# Nanobody mutations against the transcriptional regulator YdaS

The target was the DNA-binding transcriptional regulator YdaS (Cro superfamily) from Hyphomicrobiales.

Target sequence: MNVVLAFALRKAGGRIALAKKLNISPQAISQWREVPVHRVLEIERITGLSRSDLRPDIYPPHDDPRSVA

Starting nanobody, numbered sequentially along the chain: QVQLVESGGGLVQAGGSLRLSCAASRSDIRILLIGWYRQAPGKQRELVADITNGGSINYADSVKGRFTIARDNAKNTAYLQMNSLKPEDTAVYYCNALAKLRRPIDLWGQGTQVTVSS

This is the structural model for those sequences.
Amino acid sequence: MNVVLAFALRKAGGRIALAKKLNISPQAISQWREVPVHRVLEIERITGLSRSDLRPDIYPPHDDPRSVA
Amino acid sequence: QVQLVESGGGLVQAGGSLRLSCAASRSDIRILLIGWYRQAPGKQRELVADITNGGSINYADSVKGRFTIARDNAKNTAYLQMNSLKPEDTAVYYCNALAKLRRPIDLWGQGTQVTVSS
Repeated sequence: MNVVLAFALRKAGGRIALAKKLNISPQAISQWREVPVHRVLEIERITGLSRSDLRPDIYPPHDDPRSVA
Repeated sequence: QVQLVESGGGLVQAGGSLRLSCAASRSDIRILLIGWYRQAPGKQRELVADITNGGSINYADSVKGRFTIARDNAKNTAYLQMNSLKPEDTAVYYCNALAKLRRPIDLWGQGTQVTVSS
């Protein structure tokens, strides 16, 4: 798993705690290498890390020339 | 290299206050989130407070209303104001940040001892 996902896991209280908050199994999270696209906004809400920091490939930062937001 | 430099710990009587500081050693990095964990002897390290670059703040329930976190993004520095300190707050306090140069990096400070005497 990448550094951002590992950091998000720790901030959420660990794998079991995040799994509870997402209503999924801890084993499902064990398969992740990065924050899944379908979980980005929910993990943003849980951790306070922005969608652009969690997945900059999906949500470009505001000052990115490709960003319209 | 990037380091987190901590200061502000020490010994204080119960009911007292301390202010912790945590500064990145470089000004050209972006701090995505910065905060403190603490660890008392024989206990697991626990989150105390953190703040994102967007200003979102989180506190542990045990410190809400007594501790205040703030950051100065221009100085890449965070501050933890600890009021109404209790003996139970005695721990080593570790600054932690998620920083970004080219890639995200998880940074830890050296730790600073906070001791609250009764």

Every structure and binding outcome here is a prediction, with no laboratory measurement behind it.

1. The first mutant, D50L and S56G in CDR2, was predicted to diminish binding sharply. D50 had formed a salt bridge with target K11, while S56 only grazed target G48. The mutant had no reliable binding pose, plausibly because leucine cannot pair with lysine's positive charge. The starting design remained the current lead.

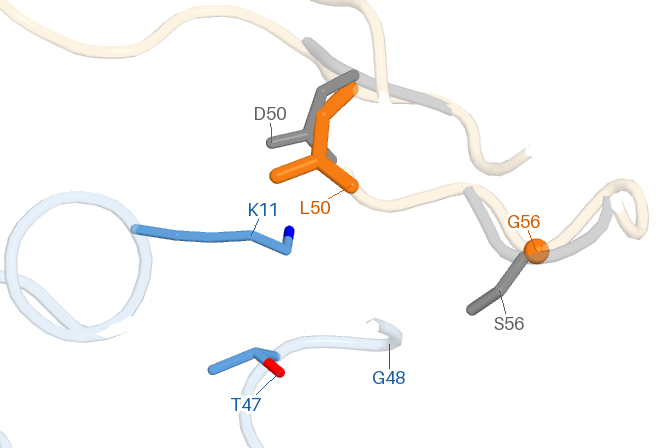
D50L and S56G overlaid on the earlier pose near target K11, T47 and G48, with old side chains gray, new ones orange and target residues blue. Here and below, any dashes link polar atoms that lie close in one sampled model; a bond that most other predictions lack is treated as absent in the text.

2. With T52S in CDR2 and L98E in CDR3, predicted affinity fell steeply. T52 had rested against target G48, and L98 against target F7 and L49. No convincing complex emerged, perhaps because glutamate put a charge on that hydrophobic patch.

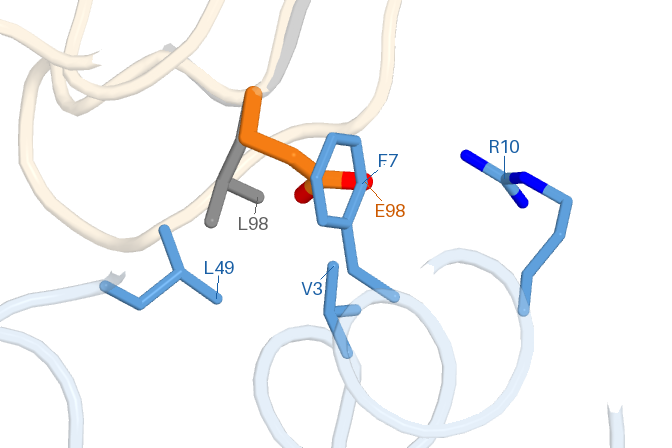
L98E overlaid on the earlier pose, with target V3, F7, R10 and L49.

3. Combining R30H (CDR1), N53S (CDR2) and I105R (CDR3) was expected to reduce affinity. R30's salt bridge to target D53 disappeared, and neither H30 nor S53 found a steady partner. R105 only brushed target V3, as isoleucine had, so nothing visibly offset the loss.

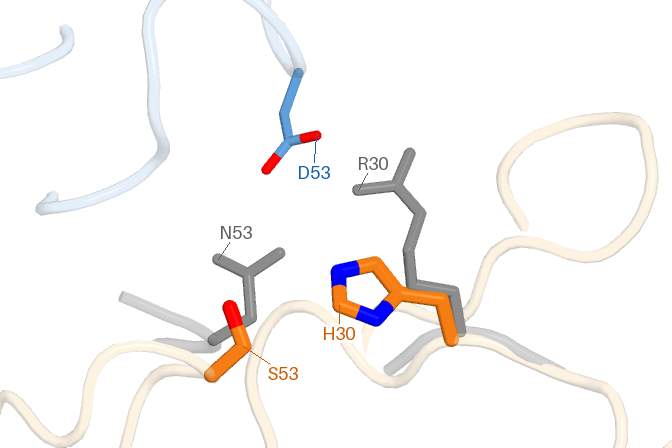
R30H and N53S beside target D53.

4. The predicted effect of R30P and L32F in CDR1, with D106N in CDR3, was strongly negative. R30 and L32 had both engaged target D53, while D106 lay against target F7 and paired with target R10. Removing salt-bridging charges from both loops may explain why no dependable pose remained.

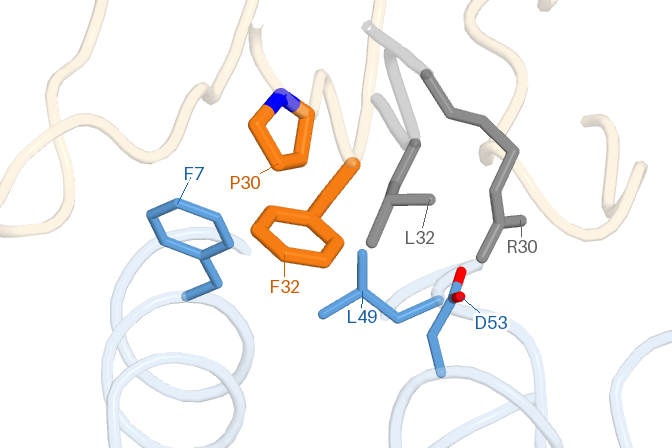
L32F and R30P near target F7, L49 and D53.

5. T52Y in CDR2, with P104L and D106H in CDR3, was predicted to be very harmful. The mutant could not be placed reliably on the target. Tyrosine may have crowded target G48, leucine replaced a rigid proline that covered target V3 and V4, and histidine lacked the negative charge for target R10.

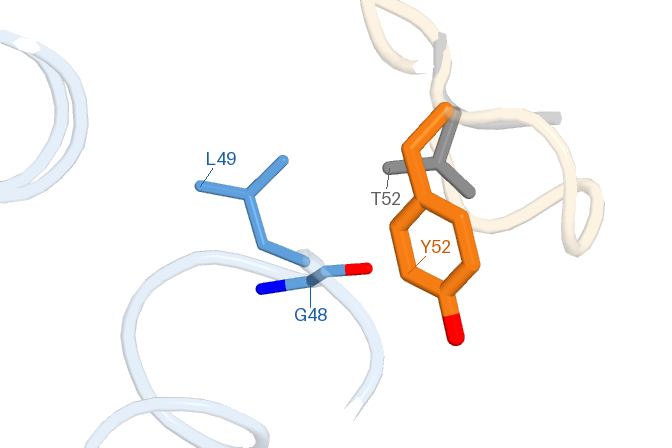
T52Y overlaid on the earlier pose, with target G48 and L49.

6. Predicted affinity dropped far below the current lead's with D50N in CDR2 and K100Y in CDR3. K100 had only skimmed target P56, but D50 held the salt bridge to target K11. Asparagine keeps aspartate's shape without its charge, so the absence of a trustworthy pose hinted that the charge mattered.

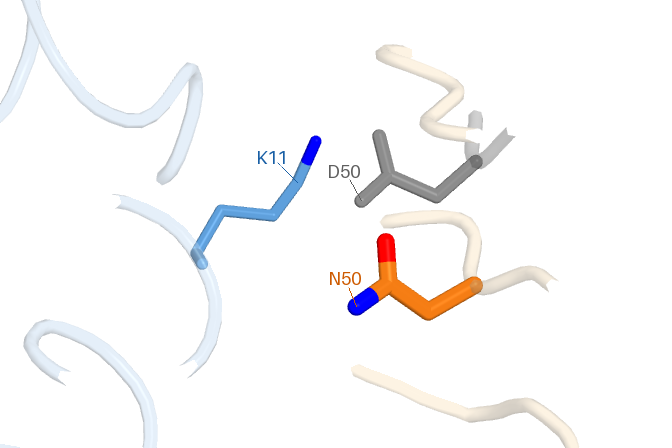
D50N beside target K11.

7. R30H in CDR1 and D106E in CDR3 were predicted to boost binding. The longer E106 kept both the contact with target F7 and the salt bridge to target R10, while H30 left target D53 for target V68. Binder T52 reached target L49 and binder N58 hydrogen-bonded to target K11, although binder Y37 and N96 let go of target R10. R30H had also appeared in the third mutant, so it was no guarantee of a gain. This pair became the current lead.

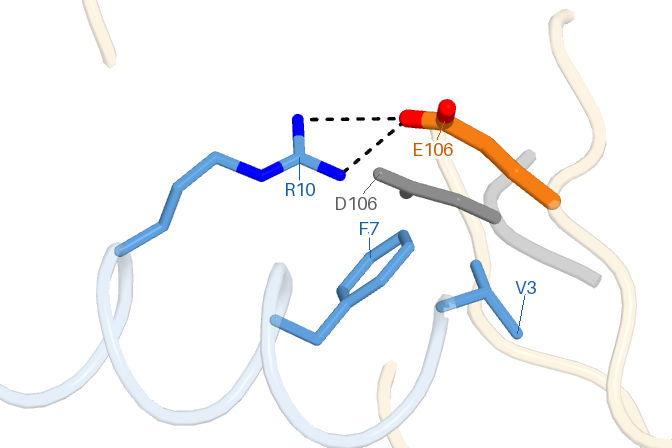
D106E with target V3, F7 and R10.

8. Adding L32I (CDR1), G54I (CDR2) and K100R (CDR3) was expected to enhance affinity. G54 had no steady contact, whereas I54 nestled against target G48, S50 and R66, probably covering unused surface. R100 hydrogen-bonded to the backbone of target D53, improving on lysine's glancing touch of target P56. I32 stayed against target D53, and binder H30 gained a hydrogen bond to it. The new T52 and N58 contacts from the previous mutant lapsed, but all three mutations joined the current lead.

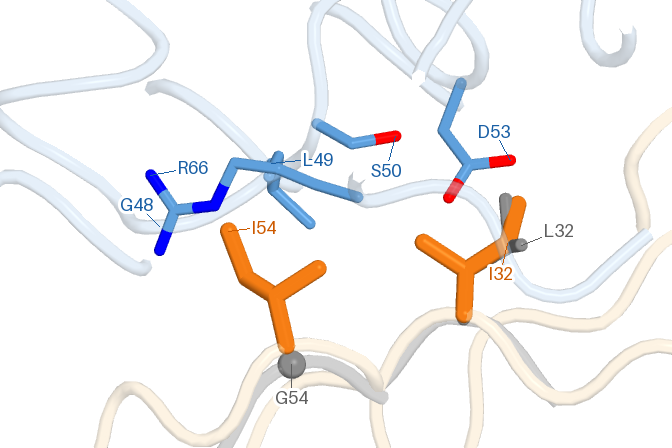
G54I and L32I with target G48, L49, S50, D53 and R66.

9. L33G in CDR1 and I105P in CDR3 were predicted to diminish binding greatly. L33 had sat among target F7, K11 and L49, while I105 was peripheral, near target V3. The complex became uncertain, possibly because glycine left a hole or proline distorted CDR3.

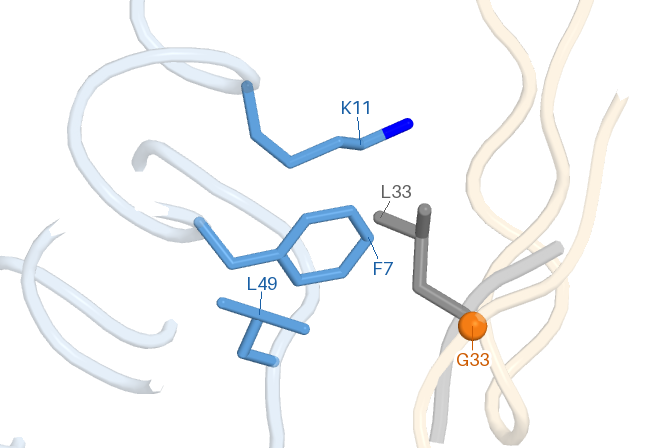
L33G near target F7, K11 and L49.

10. For L33F in CDR1 and N58D in CDR2, the predicted effect was heavily negative. F33 still touched target F7 and K11 but lost target L49. D58 traded asparagine's hydrogen bond to the backbone of target K11 for a salt bridge with that lysine. The ring may have fitted less well than leucine, though these contacts hardly explained so large a drop.

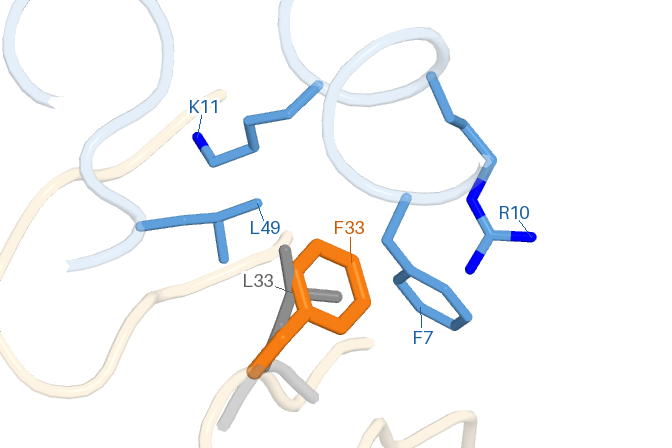
L33F with target F7, R10, K11 and L49.

11. Predicted affinity fell with I54L and S56P in CDR2 plus A97S in CDR3. L54 kept target G48 and S50, added a backbone hydrogen bond to the former, and exchanged target R66 for E44. P56, lacking serine's hydroxyl, lost a hydrogen bond to the backbone of target T47 and the contact with target G48, which may have outweighed those gains. Position 97 remained marginal, near target F7.

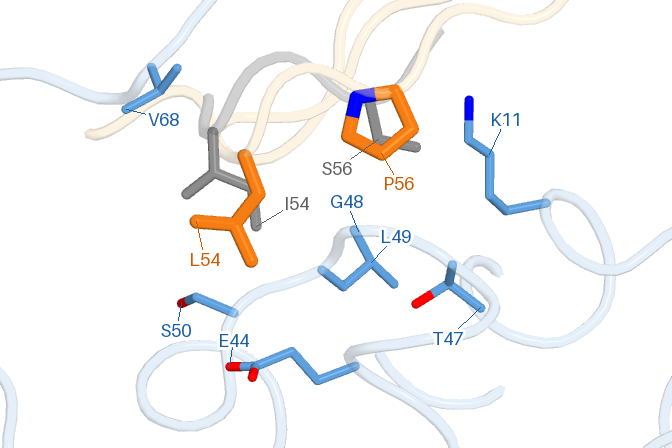
I54L and S56P with target K11, E44, T47, G48, L49, S50 and V68.

12. H30N in CDR1, with L98V and E106M in CDR3, was expected to reduce affinity severely. No credible pose survived. H30 had hydrogen-bonded to target D53, the shorter valine may have underfilled leucine's place against target V3 and F7, and methionine could not form the salt bridge to target R10.

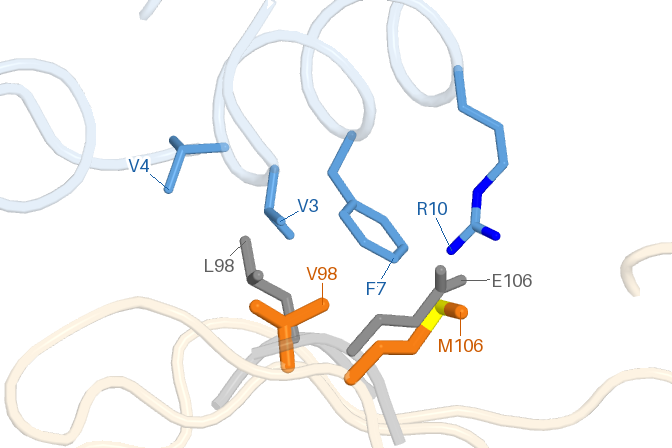
L98V and E106M near target V3, V4, F7 and R10.

13. I54F in CDR2 and R100E in CDR3 were predicted to be harmful. F54 kept target S50 and R66 but left target G48 for S67. E100 lost arginine's hydrogen bond to the backbone of target D53 and found no steady replacement, perhaps because the two acids repelled each other.

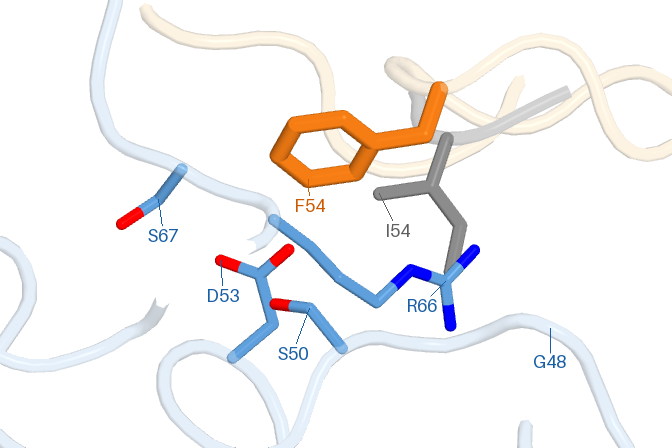
I54F with target G48, S50, D53, R66 and S67.

14. A large fall in predicted affinity followed I32K (CDR1), I54Y (CDR2) and P104I (CDR3). K32 gained a salt bridge to target D53, Y54 hydrogen-bonded to target R66 and the G48 backbone, and binder Y37, N96 and W108 engaged target R10. However, I104 lost target V3, binder H30 lost its bond to target D53, and binder T52 released target G48. The new polar contacts apparently could not make up for the disturbed fit.

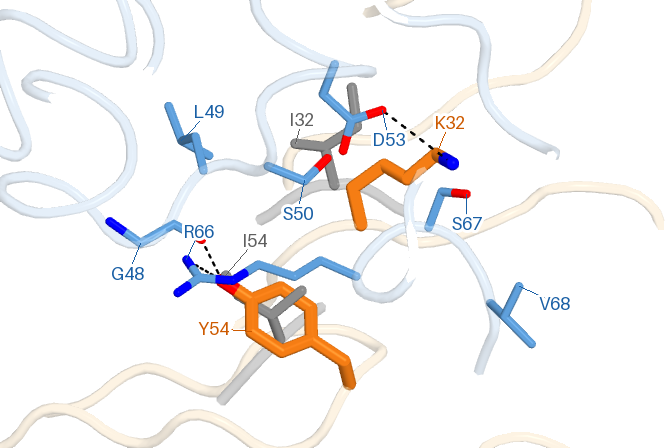
I54Y and I32K with target G48, L49, S50, D53, R66, S67 and V68.

15. D50G in CDR2 and N96S in CDR3 were predicted to weaken binding drastically. N96 had only light contact with target F7 and R10 in the current lead, making the lost salt bridge to target K11 the likelier cause. As with leucine and asparagine at position 50, the pose was left unresolved.

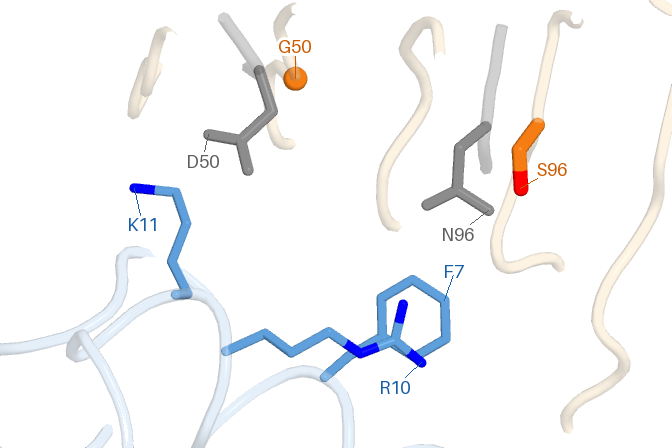
D50G and N96S near target F7, R10 and K11.

16. Predicted affinity rose with N53S and N58T, both in CDR2. S53 kept the hydrogen bond to target D53 while giving up target V68, and T58 hydrogen-bonded to target K11 itself where asparagine had bound its backbone. The smaller side chains may have let the nanobody resettle: its N96 bonded to target R10, L98 reached target V4 and R100 met target P56, although L33 lost target L49 and I54 lost target R66. Both mutations entered the current lead.

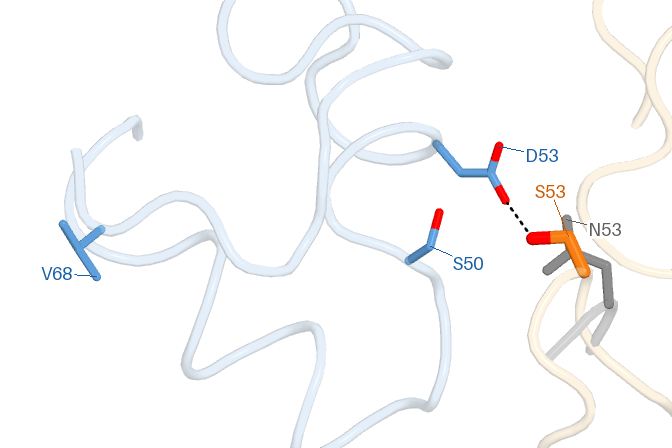
N53S with target S50, D53 and V68.

17. S53K in CDR2 and L98S in CDR3 were expected to reduce affinity substantially. K53 turned a hydrogen bond with target D53 into a salt bridge. S98 kept target F7 and bonded to target R10, but abandoned target V3 and V4, and binder L33 also slipped off target F7. Lost hydrophobic coverage probably outweighed the polar gains.

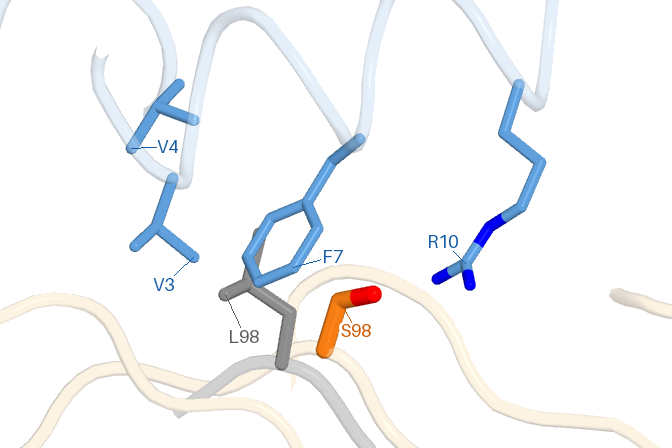
L98S with target V3, V4, F7 and R10.

The sixteenth mutant was the best overall, with a confidently modelled interface and much higher predicted affinity than the start. It carried R30H, L32I, N53S, G54I, N58T, K100R and D106E.

Final sequence: QVQLVESGGGLVQAGGSLRLSCAASRSDIHIILIGWYRQAPGKQRELVADITSIGSITYADSVKGRFTIARDNAKNTAYLQMNSLKPEDTAVYYCNALARLRRPIELWGQGTQVTVSS

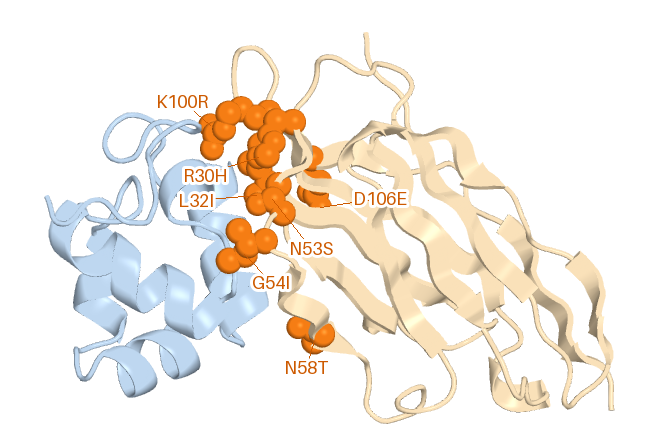
The final complex, with the target pale blue, the binder pale orange and side chains that differ from the start as orange spheres.

Because mutations always came in groups, each position's role is an inference. The predictions favor acids facing the target's basic helix residues: binder D50 for target K11, and aspartate or glutamate at binder position 106 for target R10. They also favor binder L33, L98 and P104 covering the hydrophobic patch of target V3, V4 and F7.

Along the target's G48–S50 loop, the preferred binder residues were compact T52 and S56 with a branched, aliphatic I54. Around target D53, they were the hydrogen bonders H30, S53 and R100, with I32 alongside, while binder T58 supported target K11.

The predictions argue against removing either acid, shrinking or polarizing the binder's L33 and L98, or putting aromatic rings at its positions 33, 52 and 54. Extra salt bridges were no shortcut either: the mutants that added one through binder K32, K53 or D58 were all predicted to bind far more weakly.